# Mutations at the interface of a minibinder with a LuxR-family regulator

The surface covered by the binder was a largely helical patch of a LuxR-family regulatory protein from Actinomycetes. Arginine and lysine side chains lay there among smaller serine, threonine and alanine residues, and adjoining loops completed the site. The binder was a 93-residue miniprotein. Everything said here about binding, structures and outcomes alike, was derived from computational prediction rather than measurement.

Target sequence: MHLVAAGSAMRHPSAARRLIDRYHRAGQPQATAARTRIERLTPRERDVLTLLARGDTNADIAARLGMRESTVKAHASRILATLDVTNRVQATLLARDAGLN

Starting binder sequence: SNELARLIARGQRLIARLRAAGEAELVDLFEQIVDAARDYKAANDDGDDDDDGDDDADDDRALILWLLDRYDRRESDDPEAQSFAAELRAALN

In silico complex, binder last:
């Protein structure tokens, strides 16, 4: 009982809330819907999405996956259309909602 | 396939004409189509009619068809581009 640093634990309520938010997000209908949408992608498209969500450039993705940069661009465009999002930031957020890391 | 190689070469000439005409969006689209066709040809080498389960070739084919559909939706009235798109689509079947 004397070892309870209540002040330290009580000083980090935002950390506990972020953990609760991540837990709820992973099990919530939004995460399930995001995973369902990503399942429409081909395996190669999921590889592309994973790398672009990490912040890789099209040139980096092309080098990693052994394809032309223009082919990466085309895959990225098709991914956005399949996911019904308009830009890379939205695709990244959807990938994070689905648990792609 | 020799047919796909000839189509790729026609696609390059079409791109050059579109670039000279200042059609930047069509140039971008057909560059993606031709490069995807090159990737498809490399994955689906000549004379291999028995291999229909190659995931990379299937992905490349699907990408080309999707890009061709985007071209069709533009309803362009360029007969050379229309003919190229139609023949490429037929070659993928």
């Amino acid at each position: 009982m004397h070892l309870v640093a209540a002040g330290s634990a009580m000083r980090h309520p935002s950390a506990a809330r972020r953990l609760i938010d991540r837990y709820h997000r992973a099990g919530q209908p939004q995460a399930t819907a995001a995973r369902t949408r990503i399942e429409r992608l081909t395996p190669r498209e999921r590889d592309v999405l994973t790398l672009l969500a990490r912040g890789d450039t099209n040139a980096d993705i092309a080098a990693r996956l052994g394809m032309r940069e223009s082919t990466v661009k085309a895959h990225a465009s098709r991914i956005l259309a399949t996911l019904d999002v308009t830009n890379r930031v939205q695709a990244t957020l959807l990938a994070r909602d689905a648990g792609l890391n | 396939s020799n047919e796909l190689a000839r189509l790729i070469a026609r696609g390059q000439r079409l791109i050059a004409r579109l670039r000279a005409a200042g059609e930047a969006e069509l140039v971008d689209l057909f560059e993606q189509i031709v490069d995807a066709a090159r990737d498809y040809k490399a994955a689906n080498d000549d004379g291999d009619d028995d291999d229909d389960g190659d995931d990379d070739a299937d992905d490349d084919r699907a990408l080309i068809l999707w890009l061709l559909d985007r071209y069709d939706r533009r309803e362009s009235d360029d007969p050379e581009a229309q003919s190229f798109a139609a023949e490429l689509r037929a070659a993928l079947n």

In the starting model, binder helix 2 ran from target loop residue R68 along S70, T71, K73 and A74. Binder helix 3 covered target A74, H75, S77, R78 and A81 and also reached T42 and R44. A script chose the mutations, and each variant was compared with its parent, the best design at that point.

## L63W

Binder L63, in helix 3, rested against target A74, H75 and R78. With tryptophan in its place, the variant underperformed the parent in silico by a wide margin. No reliable binding pose emerged, which suggested that the space beside the target helix accommodated a leucine but not a bulky, rigid indole.

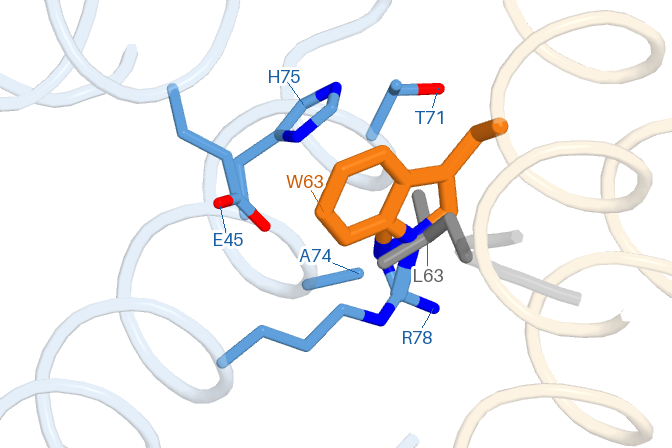
L63W beside target E45, T71, A74, H75 and R78, with the old side chain in gray, the new one in orange and target residues in blue. Only one of the repeated predictions is pictured each time, with dashes for its possible hydrogen bonds; some don't hold up in repeat predictions, and the text doesn't count them.

## R61D/L63E/W66F

These mutations all lay in binder helix 3, where R61 had no consistent partner, L63 met target A74, H75 and R78, and W66 lay against target S77, R78 and A81. The variant greatly underperformed in silico and could not be placed on the target with confidence. Burying a carboxylate at position 63 may have been costly even near target R78, but that effect could not be separated from the other changes.

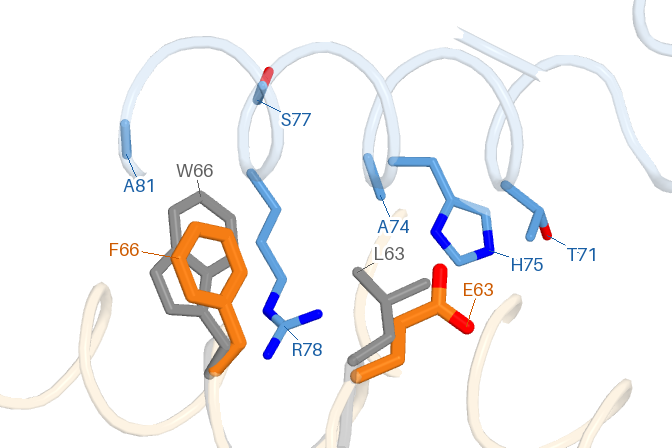
L63E and W66F, superimposed on the parent's pose, with target T71, A74, H75, S77, R78 and A81.

## A36T

Binder A36, in helix 2, only grazed target T71. The threonine variant outperformed the parent in silico by a large margin and became the new parent. T36 packed against T71, while binder Q32 gained contact with target K73 and binder D39 formed a hydrogen bond to the backbone of target R68. The slightly larger, branched side chain probably filled a gap and helped neighboring parts of helix 2 settle onto the target.

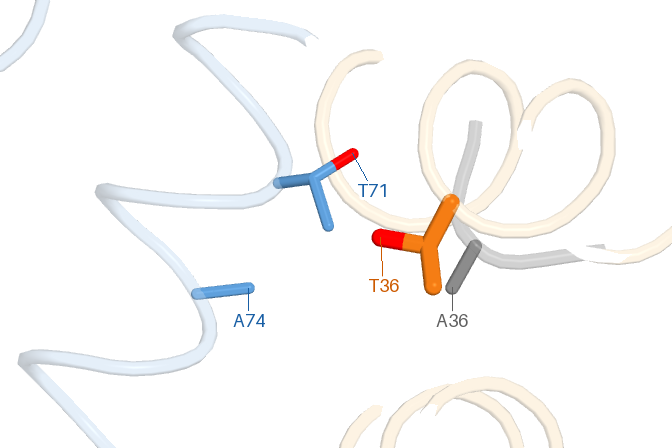
A36T with target T71 and A74.

## W66F

The indole of binder W66, which covered target S77, R78 and A81, was reduced to a phenyl ring. In silico, this variant underperformed the parent and was set aside. F66 reached the same residues, and binder Q32 gained a hydrogen bond to the backbone of target A74. However, binder T36 and D56 lost their packing against target T71 and R44, respectively, and binder D39 lost its bond to the R68 backbone. The smaller ring may have shifted how the whole binder sat.

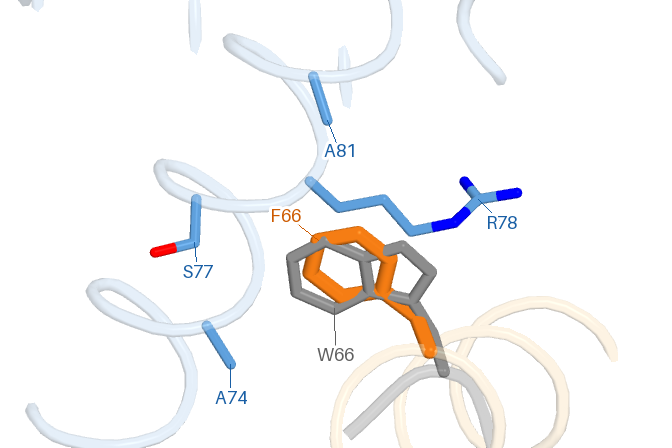
W66F with target A74, S77, R78 and A81.

## A42E

Glutamate replaced binder A42, a helix 2 residue with no stable target contact. The variant outperformed its parent in silico, and A42E was carried forward with A36T. E42 formed a salt bridge with target R68. That arginine already paired with binder D39 but also lay near the like-charged binder R38, so another carboxylate plausibly improved the local charge balance.

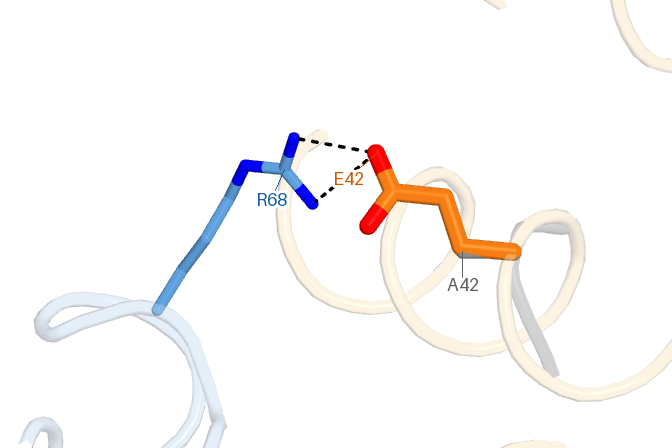
A42E with target R68.

## W66F in the A36T/A42E background

The phenylalanine mutation recurred in the new parent, where binder W66 contacted target S77 and R78. The variant underperformed heavily in silico. F66 kept those partners and added A81, and binder Q32 again bonded to the target A74 backbone. Binder T36, however, lost its packing on target T71, and binder D39 lost both target M67 and its bond to the R68 backbone. In both backgrounds, then, tryptophan appeared to support an orientation that kept helix 2 well seated.

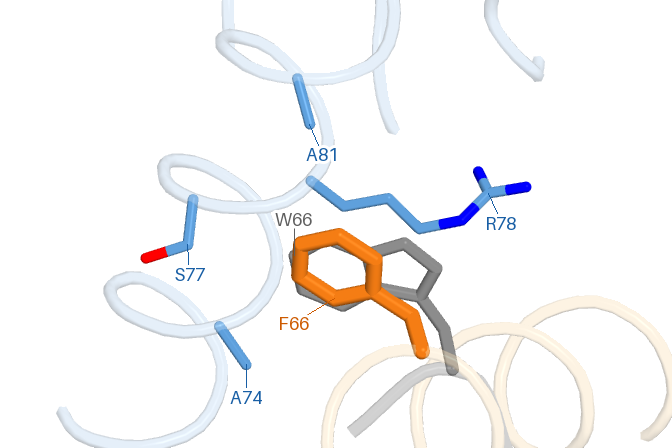
W66F beside target A74, S77, R78 and A81.

## D39R

Binder D39, in helix 2, packed against target M67 and R68, formed a salt bridge with R68, and hydrogen-bonded to T71 and the R68 backbone. Reversing its charge produced a variant that severely underperformed in silico. The prediction yielded no dependable pose. Arginine could not take over the role of hydrogen-bond acceptor, and it was probably also repelled by R68.

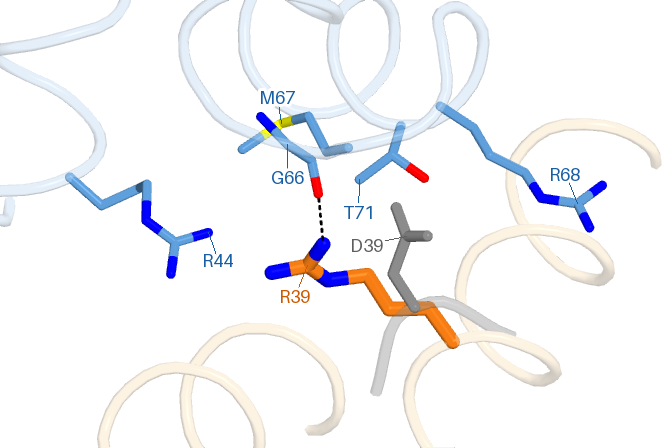
D39R with target R44, G66, M67, R68 and T71.

## D39W

The same binder aspartate, with its links to target M67, R68 and T71, was next changed to tryptophan. This variant also underperformed the parent in silico by a wide margin. W39 lay against target G66 and M67, but the salt bridge and hydrogen bonds were gone, and binder D59 lost its packing against target R44. Aromatic contact was apparently a poor substitute for the polar network of a short carboxylate.

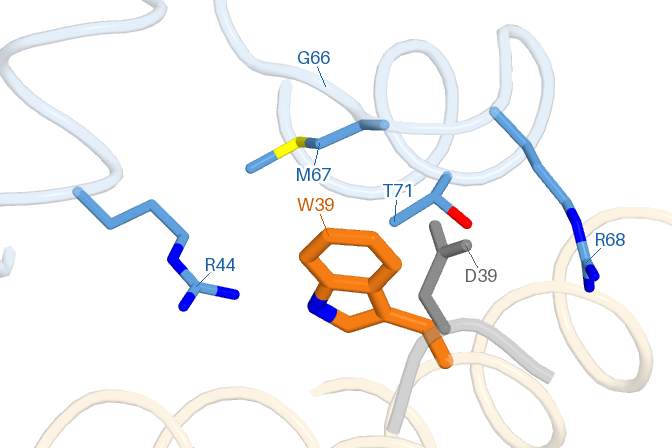
D39W with target R44, G66, M67, R68 and T71.

## D60E/A62Q/R70A

These helix 3 positions were peripheral: binder D60 brushed target R44, T71 and H75, binder A62 just reached target R78, and binder R70 skimmed target S77. The combination outperformed the parent in silico, and all three mutations were retained.

E60 remained in marginal contact with T71 and H75, as did Q62 with R78, while A70 had no lasting partner. Elsewhere, the backbone of binder D35 gained a hydrogen bond to target T71. The local contacts did little to explain the gain. Removing a positive charge near a basic surface may have helped, as may the higher helix propensity of glutamate over aspartate, but no single mutation could be credited.

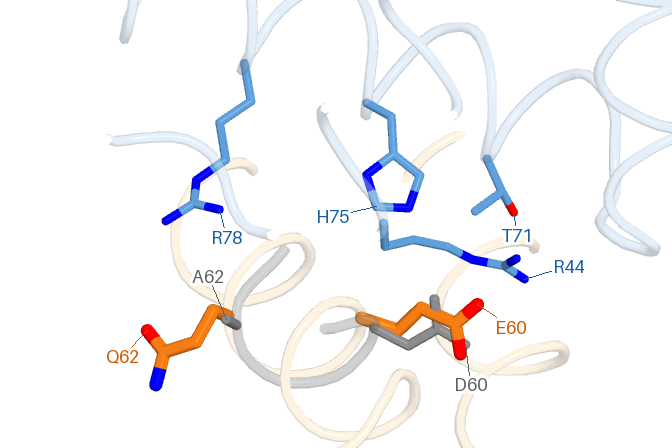
D60E and A62Q with target R44, T71, H75 and R78.

## A70D

Aspartate was introduced at binder A70, which made no persistent contact with the target. The variant roughly matched the parent in silico, and alanine was kept. D70 likewise found no partner, suggesting that extra negative charge offered little at a position that did not engage the target.

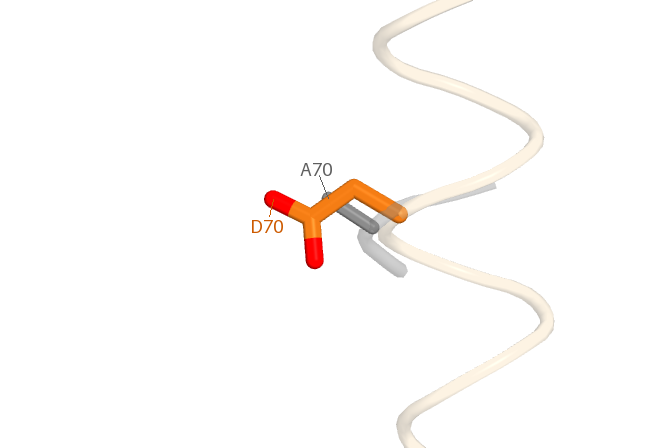
A70D, with no target residue near enough to be drawn.

## E31Q/D39Q/L63D

In the parent, binder E31 lightly touched target S70, binder D39 engaged target M67, R68 and T71, and binder L63 sat against target A74, H75 and R78. In silico, the triple mutant greatly underperformed, and its position on the target was uncertain. Neutralizing D39 and charging the nonpolar position 63 were both plausible causes, although neither was isolated.

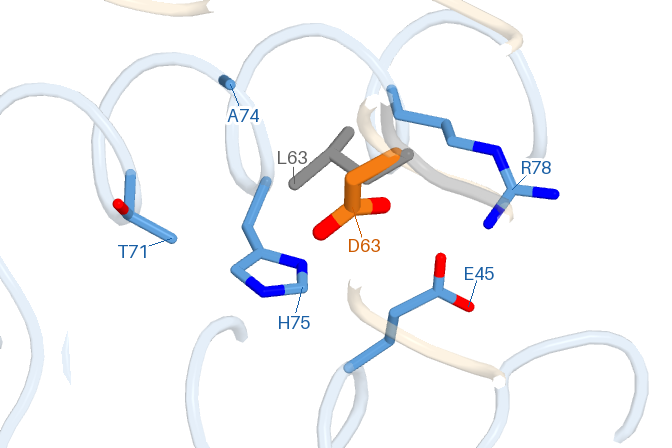
L63D, overlaid on the parent's pose, with target E45, T71, A74, H75 and R78.

## D35W/T36N/L63T

Binder D35, in helix 2, contacted target R68, hydrogen-bonded to S70 and made a backbone hydrogen bond to T71. Binder T36 also engaged T71, while binder L63 covered target A74, H75 and R78. Mutating them together gave a variant that underperformed sharply in silico, with no well-defined complex. Added bulk at position 35, loss of the threonine methyl group at 36 and a smaller, more polar residue at 63 could each have contributed.

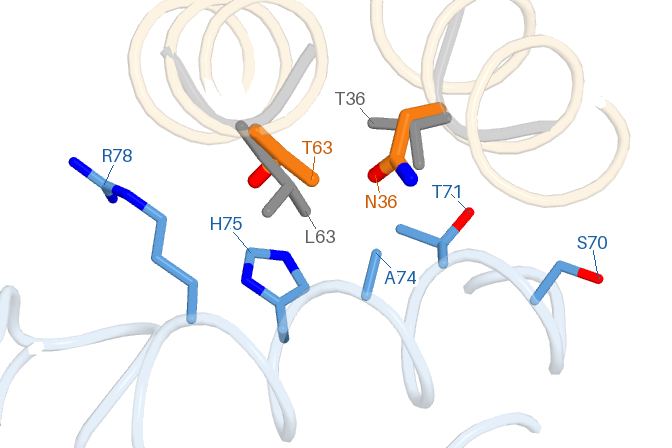
L63T and T36N, superimposed on the parent's pose, with target S70, T71, A74, H75 and R78.

## D35Q

Here glutamine alone replaced binder D35, the partner of target R68, S70 and T71. The variant underperformed the parent in silico by a large margin. Q35 still lay against R68 and S70 and formed a hydrogen bond to R68, but the bonds to S70 and T71 disappeared, as did the packing of binder Q32 on S70. The longer, neutral amide probably fitted the geometry around the serine less well and gave up favorable charge near R68.

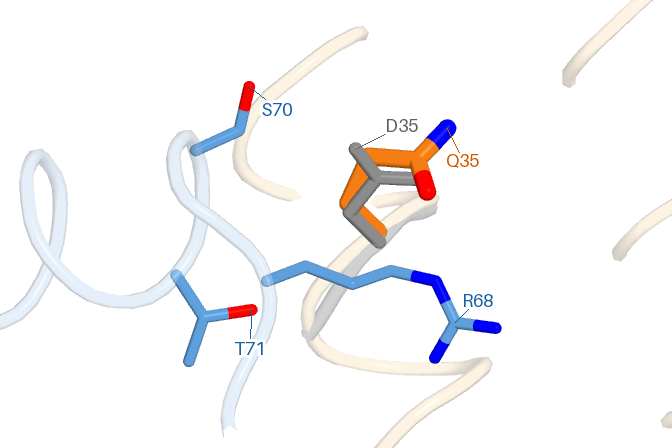
D35Q with target R68, S70 and T71.

## D35E/D39E/L63V

This variant lengthened binder D35 and D39, which between them engaged target M67, R68, S70 and T71, and shortened binder L63 opposite target A74, H75 and R78. It underperformed severely in silico, and no trustworthy pose was obtained. Because both charges and the nonpolar character of position 63 were preserved, side-chain length or shape seemed to matter at one or more of these sites.

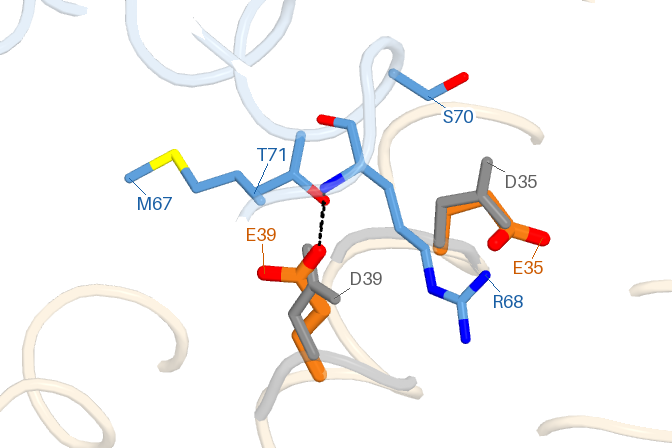
D39E and D35E with target M67, R68, S70 and T71.

## E31A/D35E/D59L

Binder E31 grazed target S70, and binder D35 contacted target R68, S70 and T71. In helix 3, binder D59 packed against and hydrogen-bonded to target loop residue T42. With all three changed, the design greatly underperformed in silico and lacked a reliable placement. Leucine could not reproduce a side-chain hydrogen bond to T42, and glutamate may have overreached S70, but the individual effects remained unresolved.

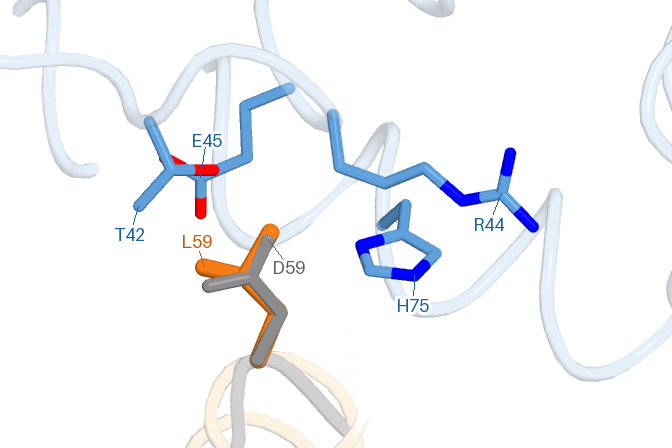
D59L, overlaid on the parent's pose, with target T42, R44, E45 and H75.

## D35T/E60T/L63Y

Threonines replaced binder D35, which met target R68, S70 and T71, and binder E60, which only brushed target T71 and H75. Tyrosine replaced binder L63 against target A74, H75 and R78. The variant underperformed heavily in silico, and the prediction did not settle on a complex. An aromatic ring at position 63 and loss of the aspartate at 35 recalled L63W and D35Q, though the cause here could not be assigned.

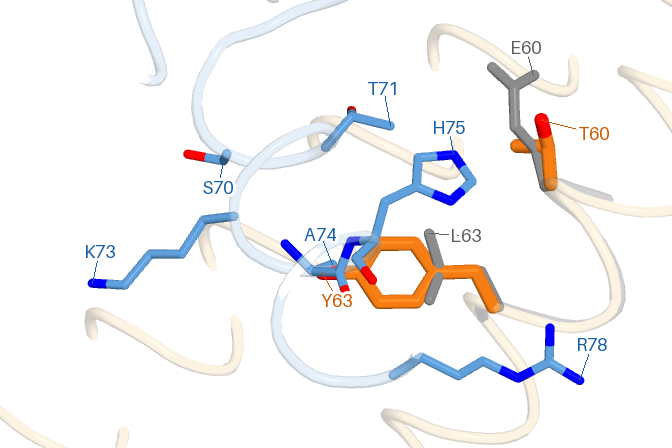
L63Y and E60T, superimposed on the parent's pose, with target S70, T71, K73, A74, H75 and R78.

## A36T/A42E/D60E/A62Q/R70A

The best design overall carried these five mutations. It far outperformed the starting design in silico, and its interface was predicted with confidence.

Final binder sequence: SNELARLIARGQRLIARLRAAGEAELVDLFEQIVDTARDYKEANDDGDDDDDGDDDADDERQLILWLLDAYDRRESDDPEAQSFAAELRAALN

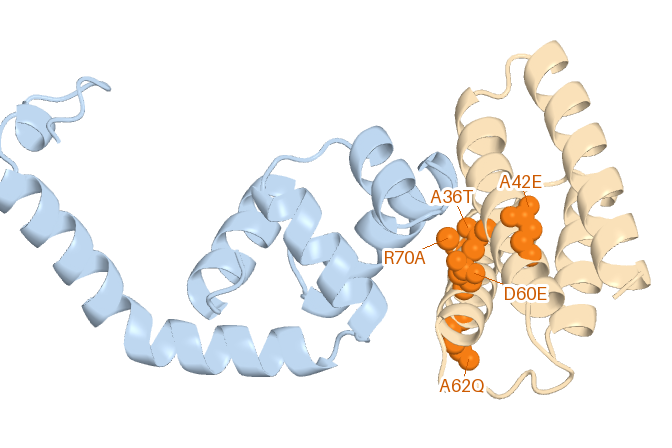
The whole final complex, with the target in pale blue, the binder in pale orange and side chains that differ from the start as orange spheres.

The predictions favored an acidic face on binder helix 2, with short aspartates at positions 35 and 39 engaging target R68, S70 and T71, and a glutamate at 42 pairing with R68. Threonine was preferred to alanine at binder position 36, against T71. On helix 3, they favored leucine at 63 against target A74, H75 and R78, and tryptophan at 66 over target S77 and R78.

The modelled interface also included salt bridges from binder D28 and D56 to target K73 and R44, respectively, a hydrogen bond from binder D59 to target T42, and packing of binder Q32 and L67 on target A74. None of these positions was varied alone. Binder position 70 accepted alanine or aspartate about equally.

The predictions disfavored a basic or aromatic residue at binder position 39, glutamine at 35, tryptophan at 63 and a smaller ring at 66, as well as every tested combination that replaced D35, D39 or L63. They favored keeping that core intact and adding to it where a small side chain left room for closer packing or an acidic one could reach a target arginine.